Client: The target is flavodoxin from Verrucomicrobiota: MNRSIVVLYTEEGDAAMSVAFDLAAGLFSNGYDVTVAGFSRYLASHVLTERTLLVCVDETQPRVMDEVLDFVDFAGSLDRSSLSRLRFSVLSLGQGEAGCDIDSSLAQNGANRLARHVVAATSDSALIETWEETICASVGLGLRRAA

The starting minibinder is: RRRRRFSREDQDELEEILSGLTYDELMELFNVFSEEFKFFKHQYKYLQEEKEKGGDVSEEEADFAKSGFYGMLMMRSEARMIIRQEEDFEEKQ

Here is the predicted structure of the unmutated complex.
């Protein structure tokens, strides 16, 4: 099993980054090697070689679509089976429109959901933690970081 | 009031510095970031567990551990992304 994981986050505000970094801490504790990146720092073509991609989107921010558009356009342009080796999940904070575009662009081209797209208020710590726990269970043999 | 933990300008500066290194220098620096990251990750986890137990956690100590963890994770991640870009170019030979 490939133990390398990328966590992408939207850079406006601190909320998506904070969730991404806390998730990374839990995944490192479970033996995964995690890279975190803002969308502006991530070369979209690398999605073709990823085994696990986790995405945090702060949809309370007015320019969130600008941050993710290039990634969504690239992922959506791929052949239908191009992402069949990829496992992924998307968390949206506030609303789910940008996250839905990311989730759809990946799934339509063969990627496998570790969990359904979750939309949570930024203050909903319990739902966010549930998503994190679901991810840790899905990528491993039930090992997870204590929250 | 203005709050920036890791601005785009800071990340641009980091990328410029790292992109100026040879591949071997970048790999060595990635290893250094990975070692420093282990210390901050452990400290960050410990303090979060203490807070959940209701223990007395110094705000200064918690801020230091969090800043170190975020900083090292960011630096390690940026180095990894540049290494991957270099490796992609090599595959095109």
């Amino acid at each position: 099993m490939n133990r390398s994981i990328v966590v992408l986050y939207t850079e406006e505000g601190d909320a998506a980054m904070s969730v991404a970094f806390d998730l990374a801490a839990g995944l490192f504790s479970n033996g995964y090697d995690v890279t975190v990146a803002g969308f502006s720092r991530y070369l979209a073509s690398h999605v073709l070689t990823e085994r696990t991609l986790l995405v945090c989107v702060d949809e309370t921010q007015p320019r969130v679509m600008d941050e993710v558009l290039d990634f969504v356009d690239f992922a959506g342009s791929l052949d239908r089976s191009s992402l069949s080796r990829l496992r992924f999940s998307v968390l949206s904070l506030g609303q789910g429109e940008a996250g839905c575009d990311i989730d759809s662009s990946l799934a339509q081209n063969g990627a496998n959901r570790l969990a359904r797209h979750v939309v949570a208020a930024t203050s909903d710590s319990a739902l966010i933690e549930t998503w994190e726990e679901t991810i840790c269970a899905s990528v491993g043999l039930g090992l997870r970081r204590a929250a | 009031r203005r709050r920036r933990r890791f601005s785009r300008e800071d990340q641009d500066e980091l990328e410029e510095i790292l992109s100026g290194l040879t591949y071997d220098e970048l790999m060595e620096l990635f290893n250094v970031f990975s070692e420093e990251f282990k210390f901050f990750k452990h400290q960050y986890k410990y303090l979060q567990e203490e807070k959940e137990k209701g223990g007395d956690v110094s705000e200064e100590e918690a801020d230091f551990a969090k800043s170190g963890f975020y900083g090292m994770l960011m630096m390690r991640s940026e180095a990894r992304m540049i290494i991957r870009q270099e490796e992609d170019f090599e595959e095109k030979q």

Consultant: All the structures and binding changes here are computed predictions for each variant, and none is a measurement.

Client: Do E to Q at position 52 and S to Q at position 77 strengthen the binder's predicted hold?

Consultant: No, predicted binding gets far weaker, with no reliable placement on the target. The binder's E52 has no steady contact, but S77, in helix 3, lies against the target's strand residues T35 and V36 and hydrogen-bonds to the V36 backbone. Glutamine may be too long there, though the pair doesn't isolate it. The starting sequence remains the working design.

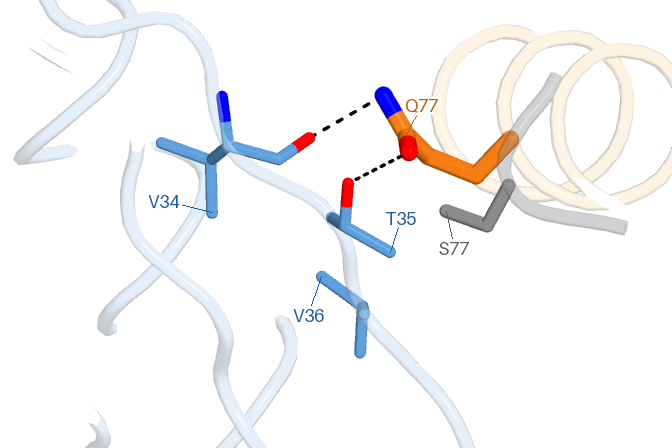
S to Q at position 77 near the target's V34, T35 and V36, with the old side chain gray, the new one orange and target residues blue. Each close-up shows one of several predicted models, with close polar atoms joined by dashes; a bond that most other predictions lack is treated as absent in the text.

Client: Do R to W at position 76 and R to H at position 80 reduce predicted affinity?

Consultant: Yes, sharply, and the binding arrangement becomes uncertain. Both helix 3 arginines form salt bridges with the target's D33, while R76 also hydrogen-bonds to the V34 backbone and R80 to T35. Neither replacement offers a dependable positive charge, which plausibly explains the loss. We keep both arginines.

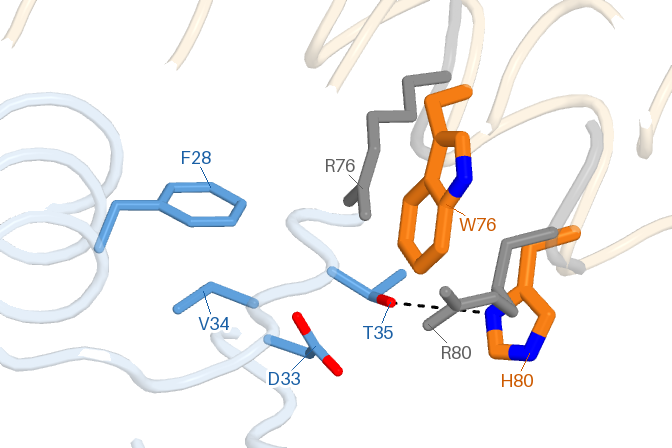
R to W at position 76 and R to H at position 80, with the target's F28, D33, V34 and T35.

Client: Which way does predicted binding move with Q to L at position 11?

Consultant: Neither way, to speak of. In helix 1, Q11 hydrogen-bonds to the target's R41, and leucine rests against that arginine instead. The trade appears even, so Q11 stays.

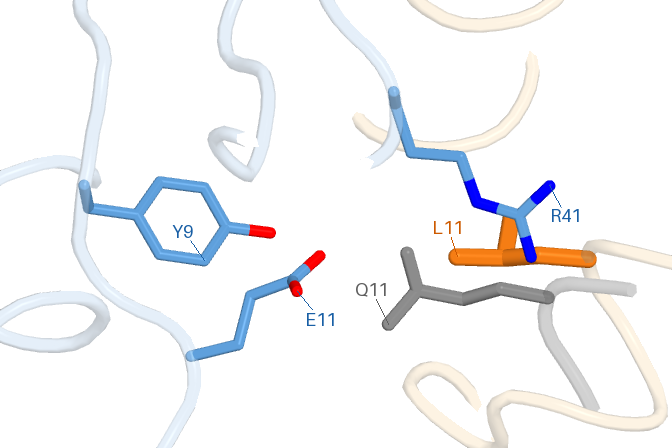
Q to L at position 11, with the target's Y9, E11 and R41.

Client: Do Q to E at position 11 and R to L at position 76 tighten the modelled grip?

Consultant: No, it gets much weaker, and no trustworthy complex emerges. Glutamate could in principle pair with the target's R41, but leucine cannot reproduce R76's bonds to D33 and V34. I suspect that loss, although either change could contribute. Neither is kept.

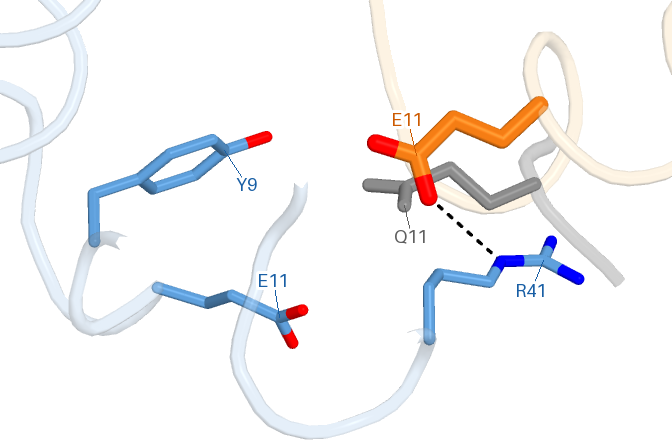
Q to E at position 11, with the target's Y9, E11 and R41.

Client: Does S to H at position 77 lower the expected affinity?

Consultant: Yes, greatly, and the binder again has no convincing placement. This time the change stands alone. With both histidine and glutamine faring badly, I infer that the spot against the target's T35 and V36 needs a small side chain that can reach the backbone without crowding it. Serine stays.

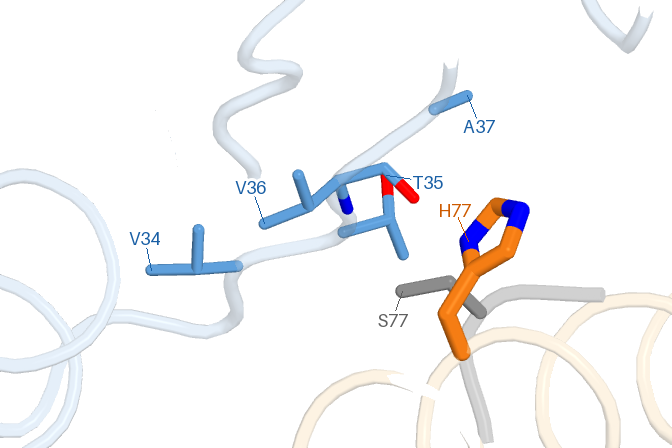
S to H at position 77, with the target's V34, T35, V36 and A37.

Client: What direction does the prediction take for M to L at position 81?

Consultant: Upward: predicted binding improves. In helix 3, methionine touches the target's T35 and Y42, whereas leucine sits against T35, A37 and R41. Its shorter, branched, less flexible side chain may fit this patch more snugly. The working design now carries L81.

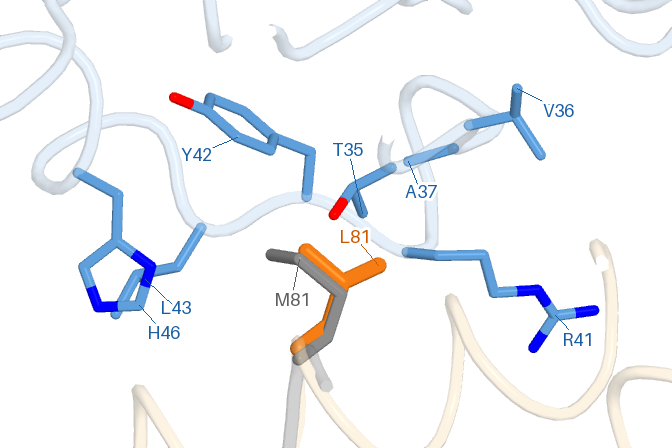
M to L at position 81, with target residues including T35, A37, R41 and Y42.

Client: Do R to K at position 76 and L to M at position 81 strengthen predicted binding?

Consultant: No, it gets far weaker. Lysine keeps the salt bridge to the target's D33, while methionine contacts A37 and Y42 and gives up T35 and R41. The binder's Q11 also gains a hydrogen bond to the target's Y9. Undoing the leucine probably costs something, and lysine may be an imperfect stand-in for arginine, but their shares are unresolved. R76 and L81 stay.

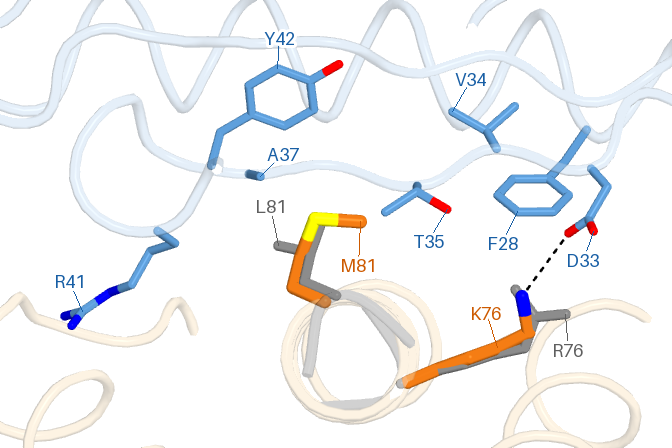
R to K at position 76 and L to M at position 81, with target residues including D33, T35, A37, R41 and Y42.

Client: Do R to H at position 76 and R to N at position 84 reduce computed affinity?

Consultant: Yes, by a lot. H76 has a hydrogen bond to the target's D33 in place of the salt bridge. Further along helix 3, R84 lies against the target's H46, hydrogen-bonds to T49 and pairs with E50, whereas asparagine holds none of them steadily. Other contacts come and go, but the lost reach and charge are the likeliest cause. We keep neither change.

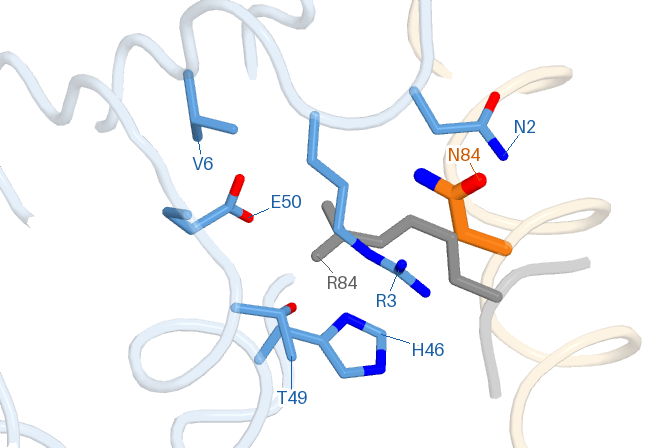
R to N at position 84, with target residues including H46, T49 and E50.

Client: For L to Y at position 81, which way does modelled binding go?

Consultant: Downward, and steeply. Tyrosine leaves leucine's patch on the target's T35, A37 and R41 to touch and hydrogen-bond with H46. The binder shifts, and despite some new contacts, its K41 and L73 lose the target's F28 and its F69 loses A25. The ring seems too bulky for the original seating, so L81 stays.

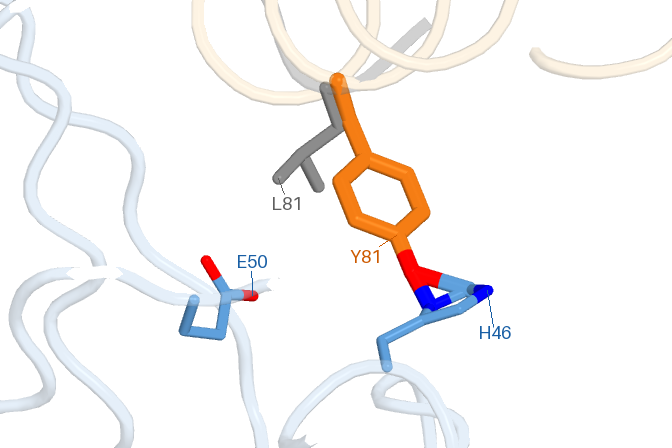
L to Y at position 81, with the old binder laid onto the new pose and the target's H46 and E50 shown.

Client: Does Q to P at position 85 improve the predicted hold?

Consultant: No, it weakens greatly. Q85 only grazes the target's R41, L43 and H46. Proline sits against H46, but the binder's D88 loses its hydrogen bond to that histidine. Proline lacks the backbone NH that a helix relies on, so it may distort this end of helix 3. We keep Q85.

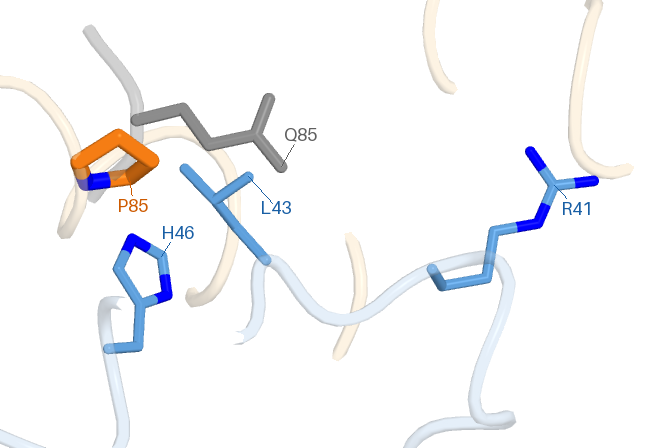
Q to P at position 85, with the target's R41, L43 and H46.

Client: Do F to H at position 6 and L to Q at position 73 cut the expected affinity?

Consultant: Yes, substantially. Position 6, in the binder's opening loop, has no steady contact with either side chain. L73, in helix 3, nestles against the target's F21, F28 and V36, and glutamine loses F28. A polar amide probably suits this greasy surface poorly, though the histidine cannot be cleared. Both changes are dropped.

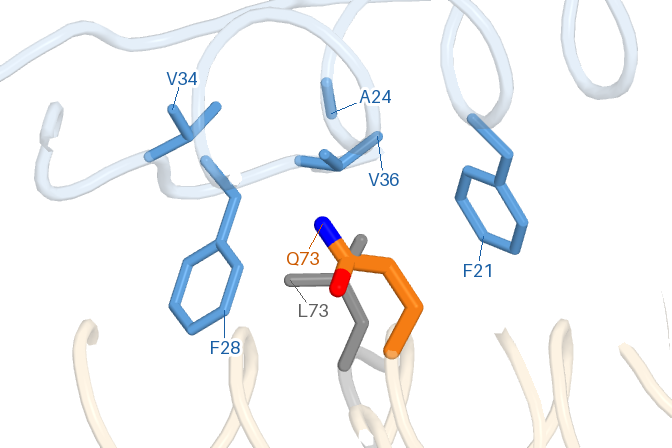
L to Q at position 73, with the target's F21, A24, F28, V34 and V36.

Client: And the predicted direction for L to F at position 73?

Consultant: Downward: modelled binding deteriorates badly. Phenylalanine keeps the target's F21 and V36 and adds A24 and V34, but like glutamine it loses F28. That suggests shape matters here as well as hydrophobicity, and that touching more residues need not help. Leucine stays.

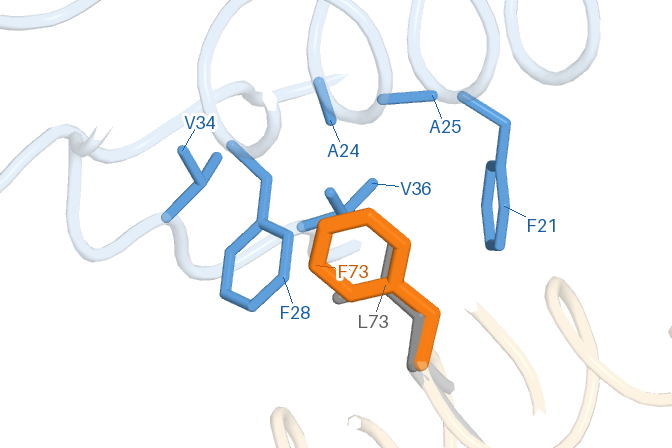
L to F at position 73, with the target's F21, A24, A25, F28, V34 and V36.

Client: Do F to A at position 37 and Q to K at position 48 strengthen predicted binding?

Consultant: Yes, greatly. Both are in helix 2, where alanine still touches the target's F28 and position 48 has no steady contact before or after. In the binder's opening loop, R5 gains a salt bridge to the target's D14, and F6 now meets F21. Meanwhile the binder's L73 loses F21 and V36, and R80 loses its hydrogen bond to T35. Removing a bulky ring may let the binder settle better, but neither change can take the credit alone. Both enter the working design.

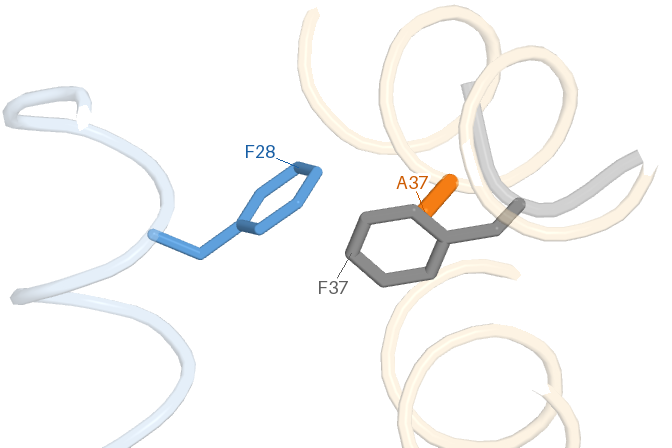
F to A at position 37, with the target's F28.

Client: Do K to Q at position 38 and K to H at position 53 reduce modelled affinity?

Consultant: No, they leave it about as is. In helix 2, glutamine at 38 leans on the target's F28 as lysine does, so that contact seems not to need a charge. Position 53 makes no lasting contact either way. The lysines stay.

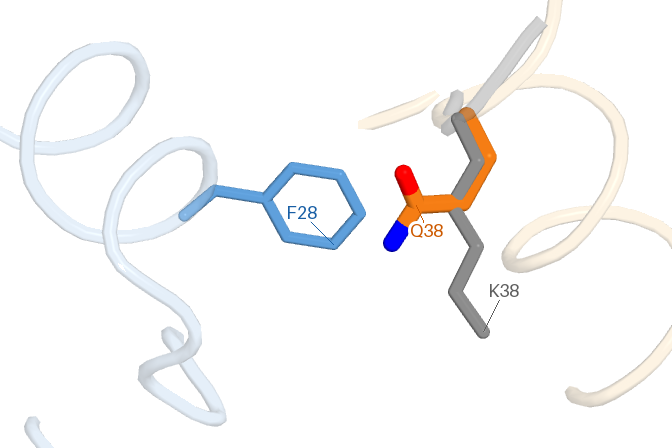
K to Q at position 38, with the target's F28.

Client: Which way does the prediction move for R to E at position 3?

Consultant: It shows no real movement. The binder's R3 rests on the target's S18, while glutamate merely brushes D14. Tolerating a charge reversal suggests that this loop position contributes little. R3 remains.

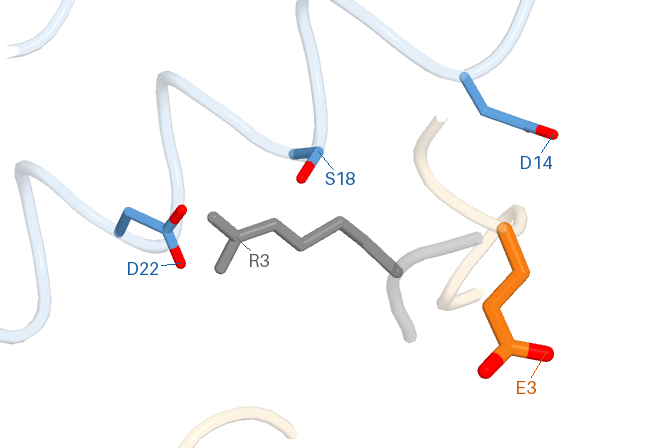
R to E at position 3, with the target's D14, S18 and D22.

Client: Do R to L at position 4 and F to W at position 69 strengthen the computed grip?

Consultant: No, it stays roughly where it was. The binder's R4 has no steady contact, while leucine reaches the target's M17 and F21. In helix 3, tryptophan covers the target's A25 and F28 just as F69 does. The contacts don't explain why the added hydrophobic touch brings no gain. Neither change is adopted.

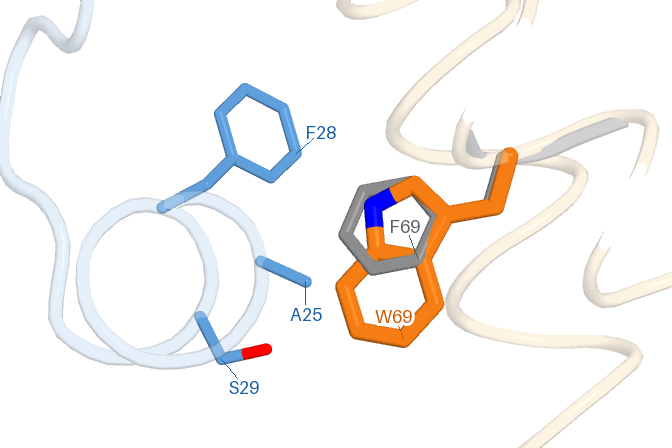
F to W at position 69, with the target's A25, F28 and S29.

Client: Does Q to I at position 85 lower predicted affinity?

Consultant: No, it is essentially unchanged. Both side chains only skim the target's H46, though the binder's L81 gains contact with Y42. This fits the idea that proline's trouble here lies in the backbone. Q85 stays.

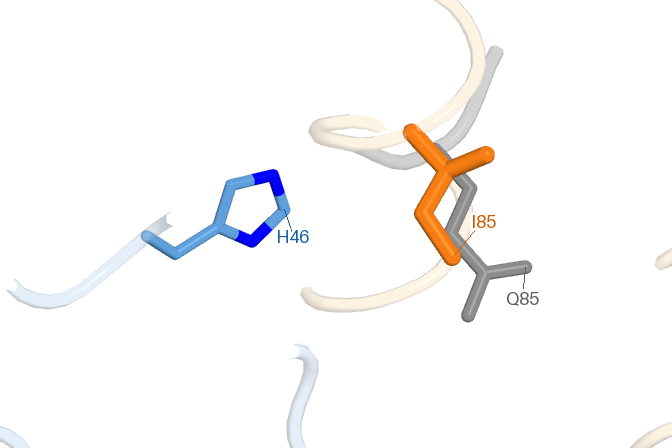
Q to I at position 85, with the target's H46.

Client: Which design comes out best overall?

Consultant: The one with M to L at position 81, F to A at position 37 and Q to K at position 48. Its predicted binding is far better than the start's, with a confidently modelled interface.

Its sequence is: RRRRRFSREDQDELEEILSGLTYDELMELFNVFSEEAKFFKHQYKYLKEEKEKGGDVSEEEADFAKSGFYGMLMMRSEARLIIRQEEDFEEKQ

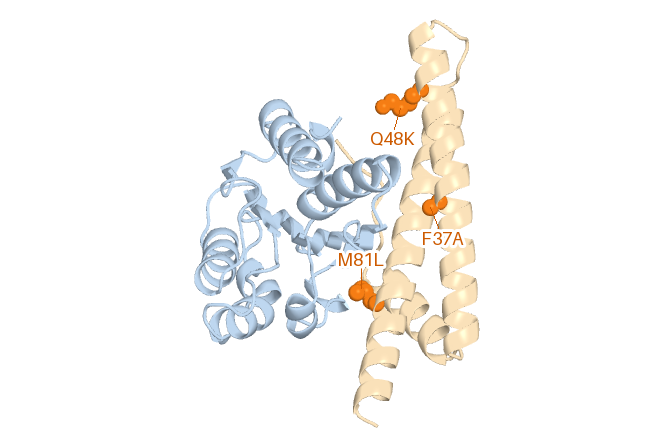
The whole final complex, with the target pale blue, the binder pale orange and the side chains that differ from the start as orange spheres.

Client: So what does this target want from a binder?

Consultant: The predictions favor a close fit along the binder's helix 3. That means a small serine at 77 against the target's V36 backbone, and leucines at 73, by F28, and 81, by T35 and R41. They favor arginines at 76 and 80 for the target's D33 and at 84 for H46, T49 and E50, although those were only changed in pairs.

The binder's aromatic F6, F69 and Y70, together with M74, cover the target's hydrophobic F21, A25 and F28. Alanine at 37 is favored beside F28, at least alongside K48. Charge pairs complete the modelled interface: the binder's R5 with the target's D14, R8 with E11, and D12 and E15 with R41. Positions 3, 4, 11, 38, 53 and 85 look more forgiving.

The predictions argue against bulk at 77, a large ring at 73 or 81, proline at 85, and probably a polar side chain at 73 or giving up the arginines that face the target's acidic residues.